Mutating a minibinder against a bacterial CULT domain protein

The target was a CULT domain-containing protein from bacteria. Its binding site was a patch of strands and loops built around three tryptophans, and the binder was a helical miniprotein of 75 residues.

Target sequence: MFLYISHHSNQIQNKTDFLRETSKEQEKVVDEEEVIVCRNCKSVITTLDKVISQNGKHIHFFVNPLGIIFEIGCFLSAKGCVETGDSTLEYTWFPGYEWRISTCSSCNLHLGWRYSSGAKSFYGLILERLLY

Starting binder sequence: SEERLLDLLFEYFKDLFRKEGGFTDEEIREILAYIVELFAGNQPSPDEFFRAAVNSPAFKELIRQAIERRRAERQ

Here is the predicted structure of the unmutated complex.
């Protein structure tokens, strides 16, 4: 039985915040990771246990110079992504972090950006382009 | 305004697309809007963004990559 496809950011944040907090407190309870897949090709991009907070929250809203609103979820890793281009600080939404374009490794759908600052890194992924 | 930014980018970069051939004005605008999406950014004014884009080798390279991808998709 397929899980219900969700486009709703609140569902993603509530579910992932709960799982992350529970996982830290009761690591013995959860044996299986829920996968998060590319909306376009269904390849596995990341898992719920990779959800993190950056600057105090998992979900961030940003607006680009064309007025497009992006709902960005932060993830520690996203093995289904591939990055292109050089890393740059130009116009970064996360101060101190350089970014690189991150796309689905299978179908090349733009999924977001990988952010790096020294040894620290995370993925900022466009939540409406993912399925749980 | 957002519409003005696309007009400025179109006027500056349209000849790059025409050298590669086969793009309508609407397709050029769609590609340019996609490339703006690919930049992670704060929210500079449209004029500030335009000036950065025309001086950016990375922006121009994204244009070339987008042209190549759209040609492959048409075949």

Around the target's Trp93, Trp99 and Trp113 lay nonpolar or aromatic residues, including Pro65, Leu66, Phe70, Tyr91 and Ile101, and polar ones, including Asp86, Glu90, Asn108, His110 and Arg129. Each round mutated the best binder so far, called the parent sequence. All structures and outcomes were computed, and none was confirmed by experiment.

Round 1 made Glu2Arg, Leu5Ile and Leu38Ile. Binder Glu2 and Leu5 had rested on the target's Leu66 loop, while Leu38 lay against target Ile101 and His110 and hydrogen-bonded through its backbone to Trp113. With these mutations made, binding was predicted to be far poorer. The variant could not be placed reliably, so no contacts were available to explain the loss.

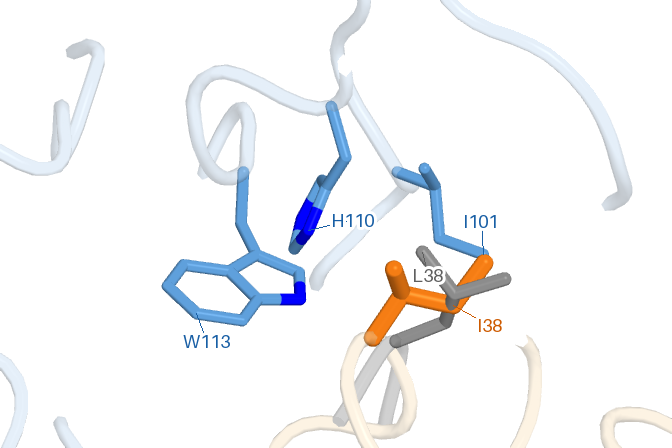
Binder Leu38Ile beside target Ile101, His110 and Trp113, with the old side chain gray, the new one orange and target residues blue. Here and below, any dashes link polar atoms that lie close in one sampled model; some don't hold up in repeat predictions, and the text doesn't count them.

Round 2 paired Leu38Ile with Phe39Ile, at the neighbouring loop residue, which had leaned on target Trp99. The predicted outcome for engagement of the target was a large loss. No dependable complex emerged. Isoleucine branches close to the backbone and may have fitted badly where the second helix ended, though neither mutation was tested alone.

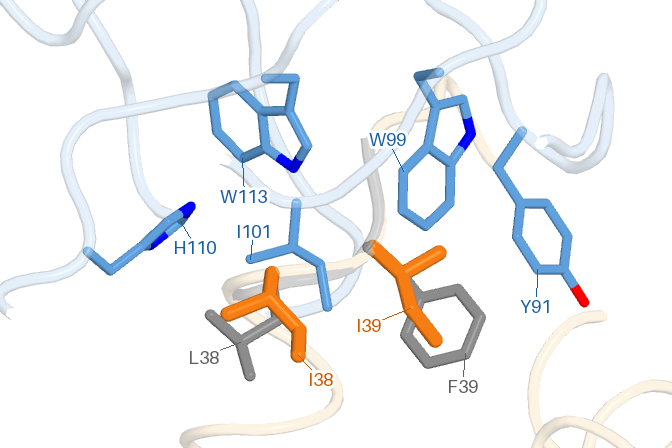
Binder Leu38Ile and Phe39Ile with target Tyr91, Trp99, Ile101, His110 and Trp113.

Round 3 made Ala40Pro, Phe49Tyr and Gln65Tyr. Binder Ala40 had touched target Trp99 and Trp113, with a backbone hydrogen bond to Trp99; Phe49 had touched target Pro65, and Gln65 had no lasting partner. Under these mutations, modelled affinity moved sharply upward, and the variant became the parent sequence.

Pro40 lost the hydrogen bond but contacted all three target tryptophans, plausibly because its rigid ring nested well against aromatic faces. Tyr49 stayed on target Pro65, while Tyr65 reached target Thr84 and Ile101 and hydrogen-bonded to Asn108. Binder Phe39 added contacts with target Glu90 and Tyr91, and binder Ser56 bonded to Glu90. The gain could not be assigned to any one mutation.

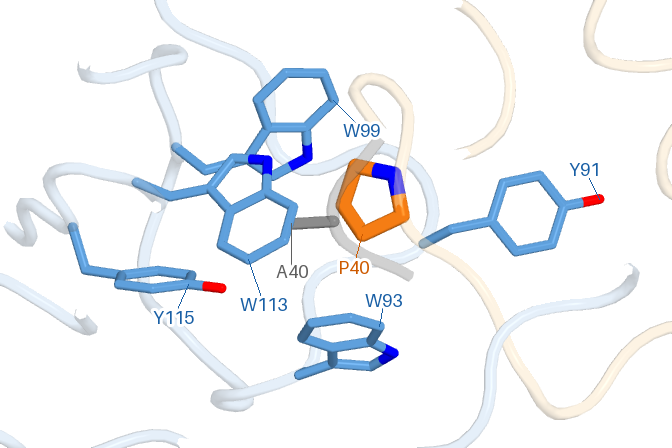
Binder Ala40Pro among target Tyr91, Trp93, Trp99, Trp113 and Tyr115.

Round 4 made Phe39Lys and Asn42Lys. Binder Phe39 had lain against target Glu90, Tyr91 and Trp99, while Asn42 only grazed target Trp93 and the stretch from Phe62 to Pro65. As for these mutations, predicted binding suffered badly. The binder's position became uncertain. A flexible, charged lysine was probably a poor substitute for a ring among aromatic neighbours, even with a glutamate nearby.

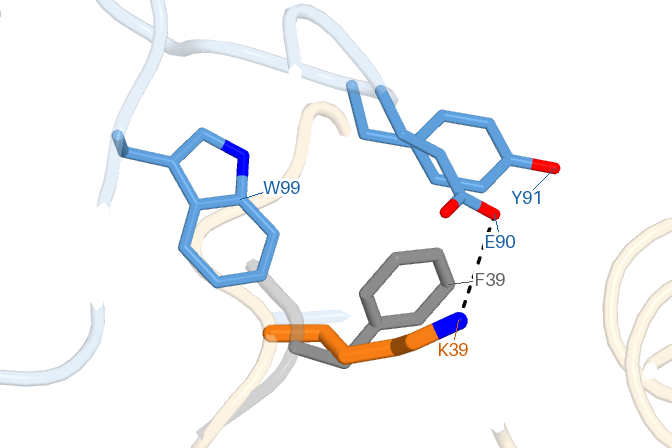
Binder Phe39Lys with target Glu90, Tyr91 and Trp99.

Round 5 made Pro44Arg, Ala58Ser and Tyr65Leu. Binder Pro44 had touched target Tyr91, Ala58 had touched target Thr88, and Tyr65 had spanned target Thr84, Ile101 and Asn108. Assessed against the target, the variant was predicted to bind much less strongly than the parent sequence. Ser58 hydrogen-bonded to target Glu90, but neither Arg44 nor Leu65 held a contact, and binder Glu61 lost its bond to the backbone of target Asp86. Leucine lacks tyrosine's reach and hydroxyl, which may explain part of the loss.

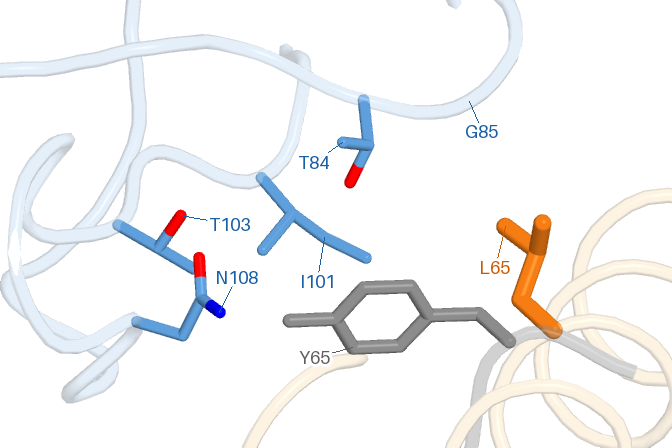
Binder Tyr65Leu with target Thr84, Gly85, Ile101, Thr103 and Asn108.

Round 6 made Ala33Ser, Glu37Tyr and Arg69Asn. Binder Ala33 and Arg69 had only brushed the target, whereas Glu37 lay against target Phe70 and His110, hydrogen-bonded to His110 and formed a salt bridge with Arg129. With these changes, binding was expected to be far poorer. No trustworthy arrangement was found. Tyrosine could not supply the charge for the salt bridge, a likely contributor.

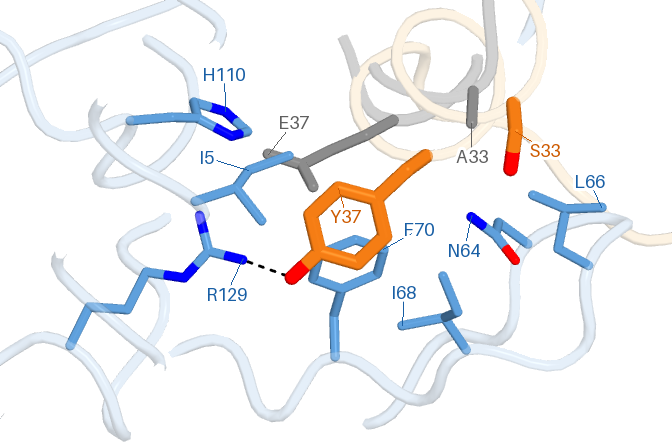
Binder Glu37Tyr and Ala33Ser with target Leu66, Phe70, His110 and Arg129.

Round 7 made Glu2Lys, Leu38Met and Glu61Arg. Binder Glu2 had touched target Leu66, and Leu38 target Ile101 and His110; Glu61 had touched target Gly85 and bonded to the backbone of Asp86, close to its like charge. The computed outcome for engagement was a large loss. Lys2 and Met38 kept the old contacts and Arg61 lay against target Asp86, but binder Glu37 lost its hold on target His110. That disturbance may have outweighed any relief of charge repulsion.

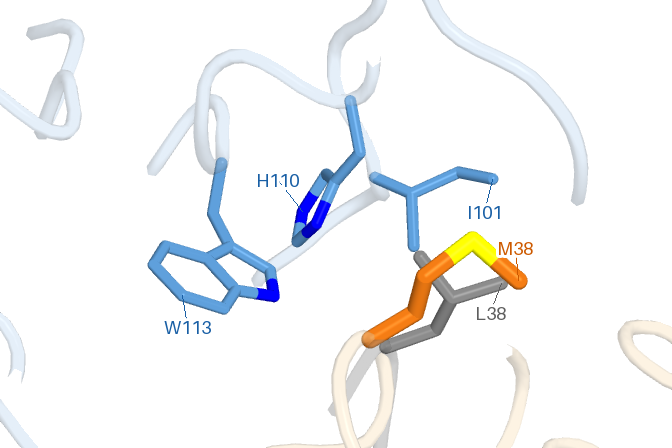
Binder Leu38Met with target Ile101, His110 and Trp113.

Round 8 made Glu2Ala, Glu37Lys and Pro40Leu. The old residues had engaged, respectively, the target's Leu66, its His110 and Arg129, and its three tryptophans. Under these mutations, predicted affinity moved steeply downward. The complex was too uncertain to read. Lysine would have faced the positive charge of target Arg129, and leucine may have fitted the tryptophans less neatly than proline.

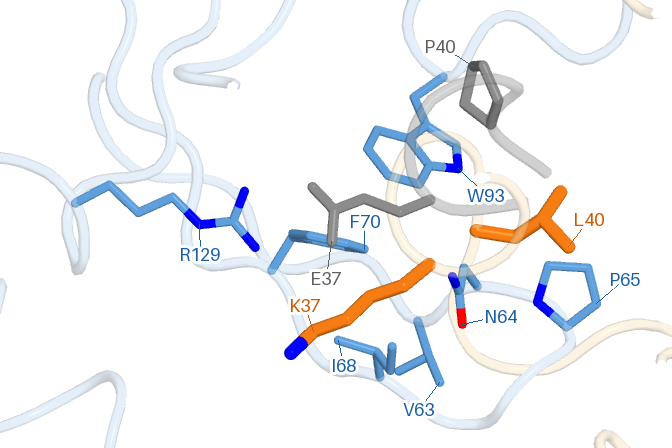
Binder Glu37Lys and Pro40Leu, laid onto the parent's pose, with target Asn64, Phe70, Trp93 and Arg129.

Round 9 made Tyr34Glu, Glu37Met and Pro40Leu. Binder Tyr34 and Glu37 had both contacted target His110, and Pro40 the tryptophans. With this set, modelled binding suffered heavily. Again the binder had no reliable placement. Methionine avoided a charge clash but could not form the salt bridge, and Leu40 remained a possible cause as well.

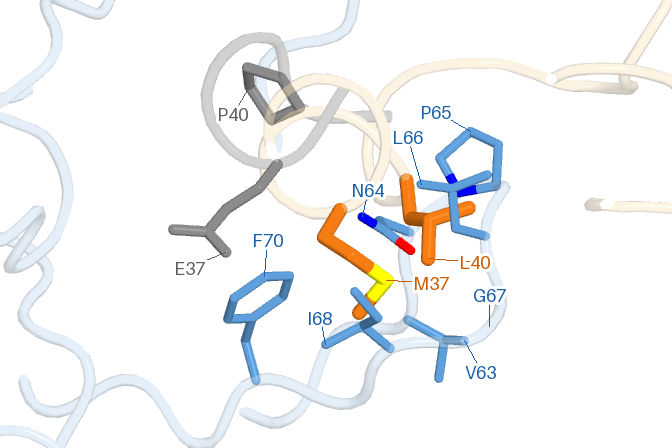
Binder Pro40Leu and Glu37Met, laid onto the parent's pose, with target Val63 through Ile68 and Phe70.

Round 10 made Val36Pro and Tyr49Phe. Binder Val36 had covered target Pro65 and Leu66, and Tyr49 had also touched Pro65. The variant was computed to bind the target much less strongly than the parent sequence. Pro36 kept target Leu66 and made a backbone hydrogen bond to Asn64, and Phe49 touched target Pro65 and Tyr91. Binder Glu37, however, left target Phe70 and His110 for Asn64, Leu66 and Ile68, suggesting that proline had distorted the end of the helix.

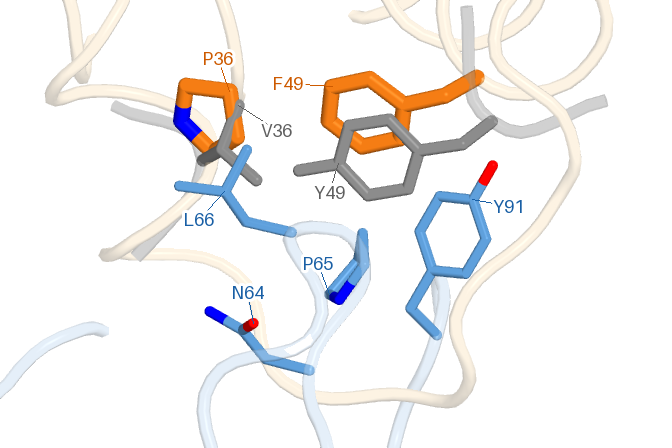
Binder Val36Pro and Tyr49Phe with target Asn64, Pro65, Leu66 and Tyr91.

Round 11 made Leu5Ile, Tyr34Val and Phe39Trp. Binder Leu5 had touched target Leu66, Tyr34 target His110, and Phe39 target Glu90, Tyr91 and Trp99. Once these were made, binding was predicted to be far poorer. No clear binding mode remained. Tryptophan may have been too bulky, and the two beta-branched residues may have suited their helices less well.

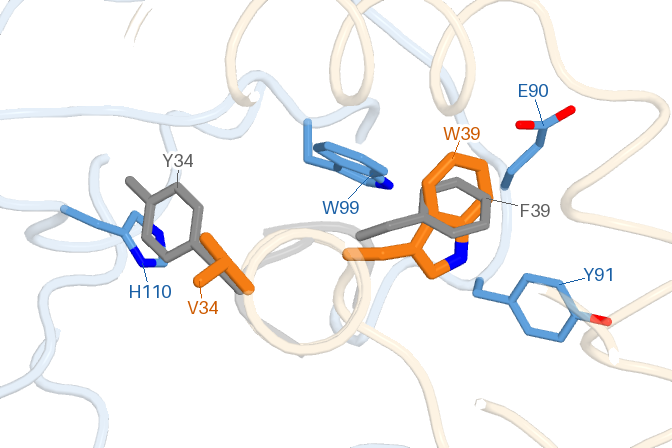
Binder Phe39Trp and Tyr34Val with target Glu90, Tyr91, Trp99 and His110.

Round 12 made Val36Ala, Leu38Ala and Phe39Asn, at residues that had covered the target around Leu66, Ile101 and Trp99, respectively. The expected outcome for engagement was a large loss. The binder could not be positioned with confidence, probably because so much nonpolar surface had been removed at once.

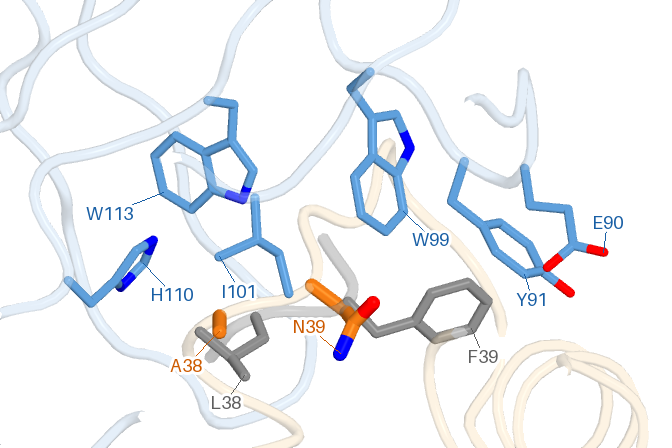
Binder Phe39Asn and Leu38Ala with target Tyr91, Trp99, Ile101, His110 and Trp113.

Round 13 made Ala33Gly, Leu38Val and Pro40Lys. Binder Ala33 had skimmed target Leu66, Leu38 had met target Ile101 and His110, and Pro40 had sat among the tryptophans. Under these mutations, computed affinity moved far downward. No credible complex was obtained. A helix loosened by glycine, a shorter reach at position 38 and a buried charge at position 40 were all possible causes.

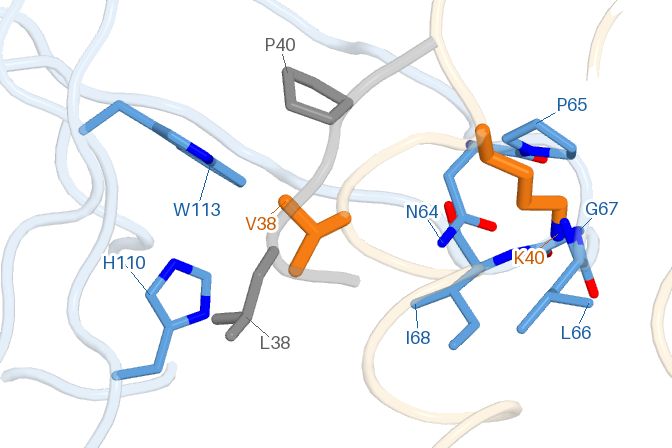
Binder Leu38Val and Pro40Lys, laid onto the parent's pose, with target Asn64 through Ile68, His110 and Trp113.

Round 14 made Asn42Gln, Ala58Leu and Glu61Gln. Binder Asn42 had grazed target Trp93 and Phe62 through Pro65, Ala58 had touched target Thr88, and Glu61 target Gly85 and Asp86. In this case, predicted binding suffered greatly. Gln42 brushed only target Trp93, Leu58 touched target Thr88 and Trp99, and Gln61 held no contact. Binder Tyr65 came off target Ile101, hinting at a shifted fourth helix, but the contacts did not single out a cause.

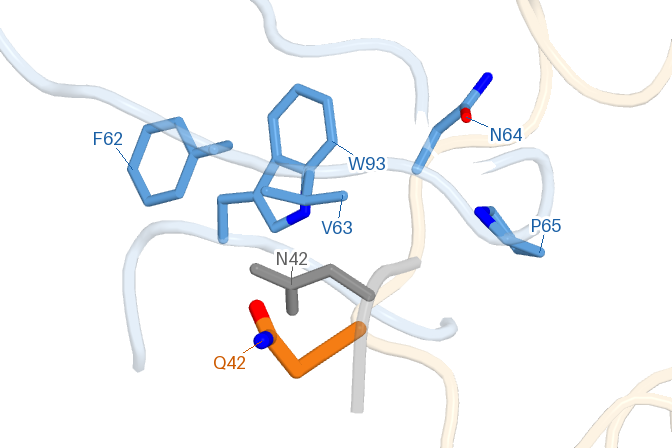
Binder Asn42Gln with target Phe62 through Pro65 and Trp93.

Round 15 made Ala52His and Glu61Gln. Binder Ala52 had touched target Tyr91, and Glu61 had sat beside the acidic target Asp86. The variant was predicted to bind more strongly than the parent sequence, and replaced it. His52 lay against target Glu90 and Tyr91 and hydrogen-bonded to Glu90, while binder Tyr49 also gained Tyr91. Gln61 only skimmed target Gly85 and Asp86. Both the histidine's contacts and the removal of a like charge may have helped.

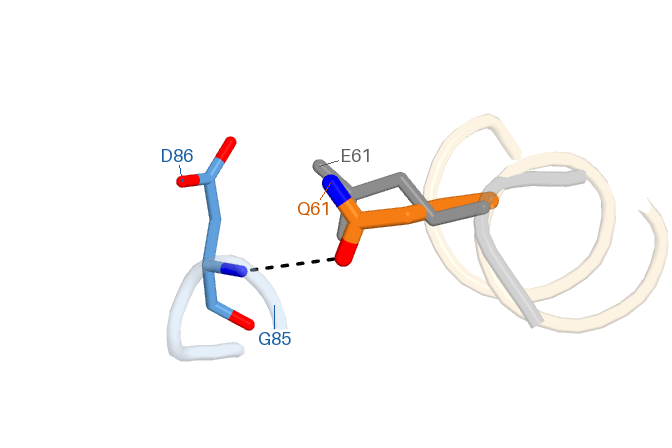
Binder Glu61Gln with target Gly85 and Asp86.

Round 16 made Glu37Asp, Tyr49Phe and Tyr65Phe. Binder Glu37 had engaged target Phe70, His110 and Arg129; Tyr49, target Pro65 and Tyr91; and Tyr65, target Thr84, Ile101 and Asn108. With these mutations, binding was expected to be far poorer. Asp37 lost all its former partners and bonded to target Asn64 instead. Both phenylalanines kept the ring contacts, but the bond to target Asn108 disappeared, and binder Leu5 left target Pro65 and Leu66. Aspartate had the same charge but apparently too little reach.

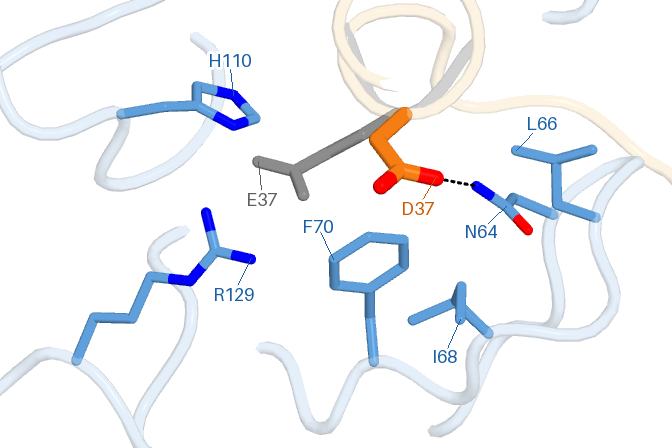
Binder Glu37Asp with target Asn64, Phe70, His110 and Arg129.

Round 17 made Gln43Arg and Glu68Ala. Binder Gln43 had touched target Val63, and Glu68 had no regular partner. The predicted outcome for engagement was essentially no change, and the parent sequence was kept. Neither new residue held a contact, while binder Pro44 settled against target Tyr91. The Val63 contact seemed dispensable.

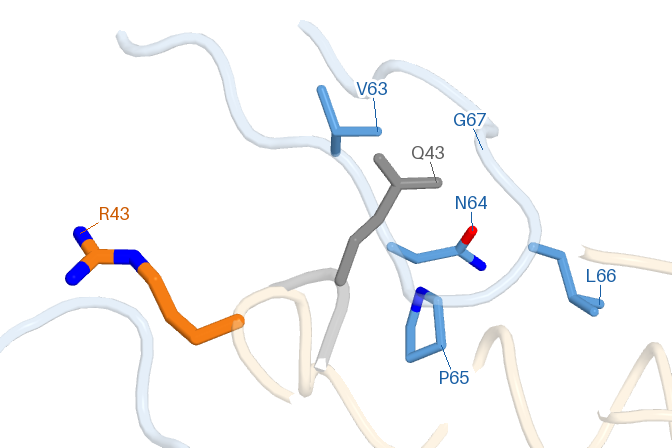
Binder Gln43Arg with target Val63 through Gly67.

Round 18 made Gln43Arg, Ala58Ile and Ile63Val. Binder Gln43 had touched target Val63 and Ala58 target Thr88, while Ile63 had no lasting contact. Under these mutations, modelled affinity moved upward, and the variant became the parent sequence. Arg43 and Val63 found no stable partners, whereas Ile58 touched target Asp86, Thr88, Glu90 and Trp99. Filling that space was the likeliest reason, although the mutation was not isolated. Leucine there had been part of a losing set, so shape or the accompanying mutations probably mattered too.

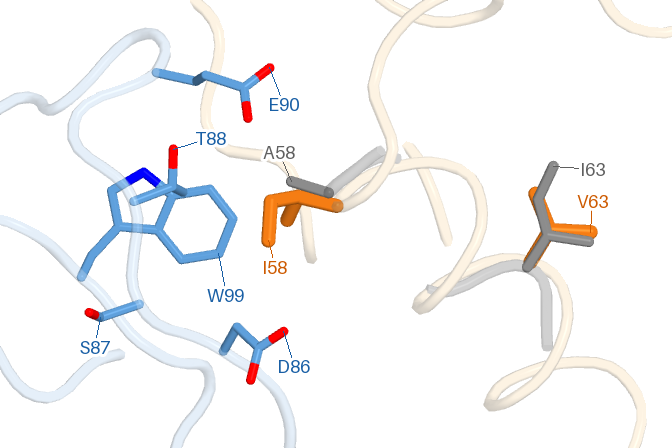
Binder Ala58Ile and Ile63Val with target Asp86, Ser87, Thr88, Glu90 and Trp99.

This variant was the best overall, with a confidently modelled interface and predicted binding far better than at the start. It carried Ala40Pro, Gln43Arg, Phe49Tyr, Ala52His, Ala58Ile, Glu61Gln, Ile63Val and Gln65Tyr.

Final binder sequence: SEERLLDLLFEYFKDLFRKEGGFTDEEIREILAYIVELFPGNRPSPDEYFRHAVNSPIFKQLVRYAIERRRAERQ

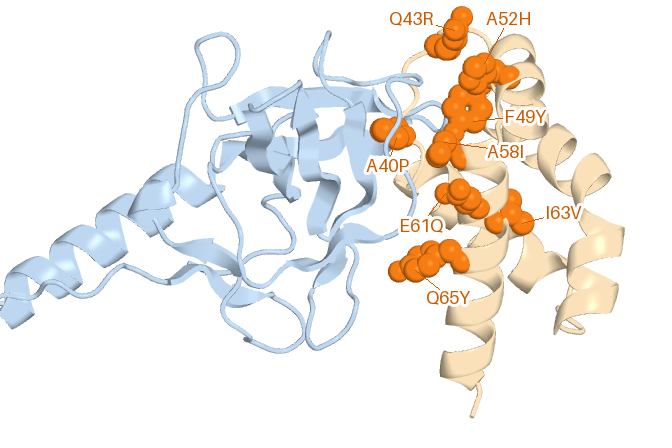
The whole final complex, with the target pale blue, the binder pale orange and side chains that differ from the start as orange spheres.

The predictions favored an interface centred on binder positions 36 to 40. Valine at 36 covered target Pro65 and Leu66, glutamate at 37 reached target His110 and Arg129, leucine at 38 met target Ile101, phenylalanine at 39 lay on target Tyr91 and Trp99, and proline at 40 sat among the tryptophans. Around this core they favored tyrosine at 49 on target Pro65 and Tyr91, histidine at 52 bonding to target Glu90, isoleucine at 58 beside target Thr88, and tyrosine at 65 reaching target Asn108. A neutral glutamine at 61 hydrogen-bonded to target Asp86 in the final model.

The predictions disfavored sets that shortened Glu37 or removed its negative charge, replaced Leu38 or Phe39, put leucine or lysine at 40, or put proline into the helix at 36. Binder positions 43, 63 and 68 appeared tolerant. Because every round combined mutations, these preferences for single positions remained inferences.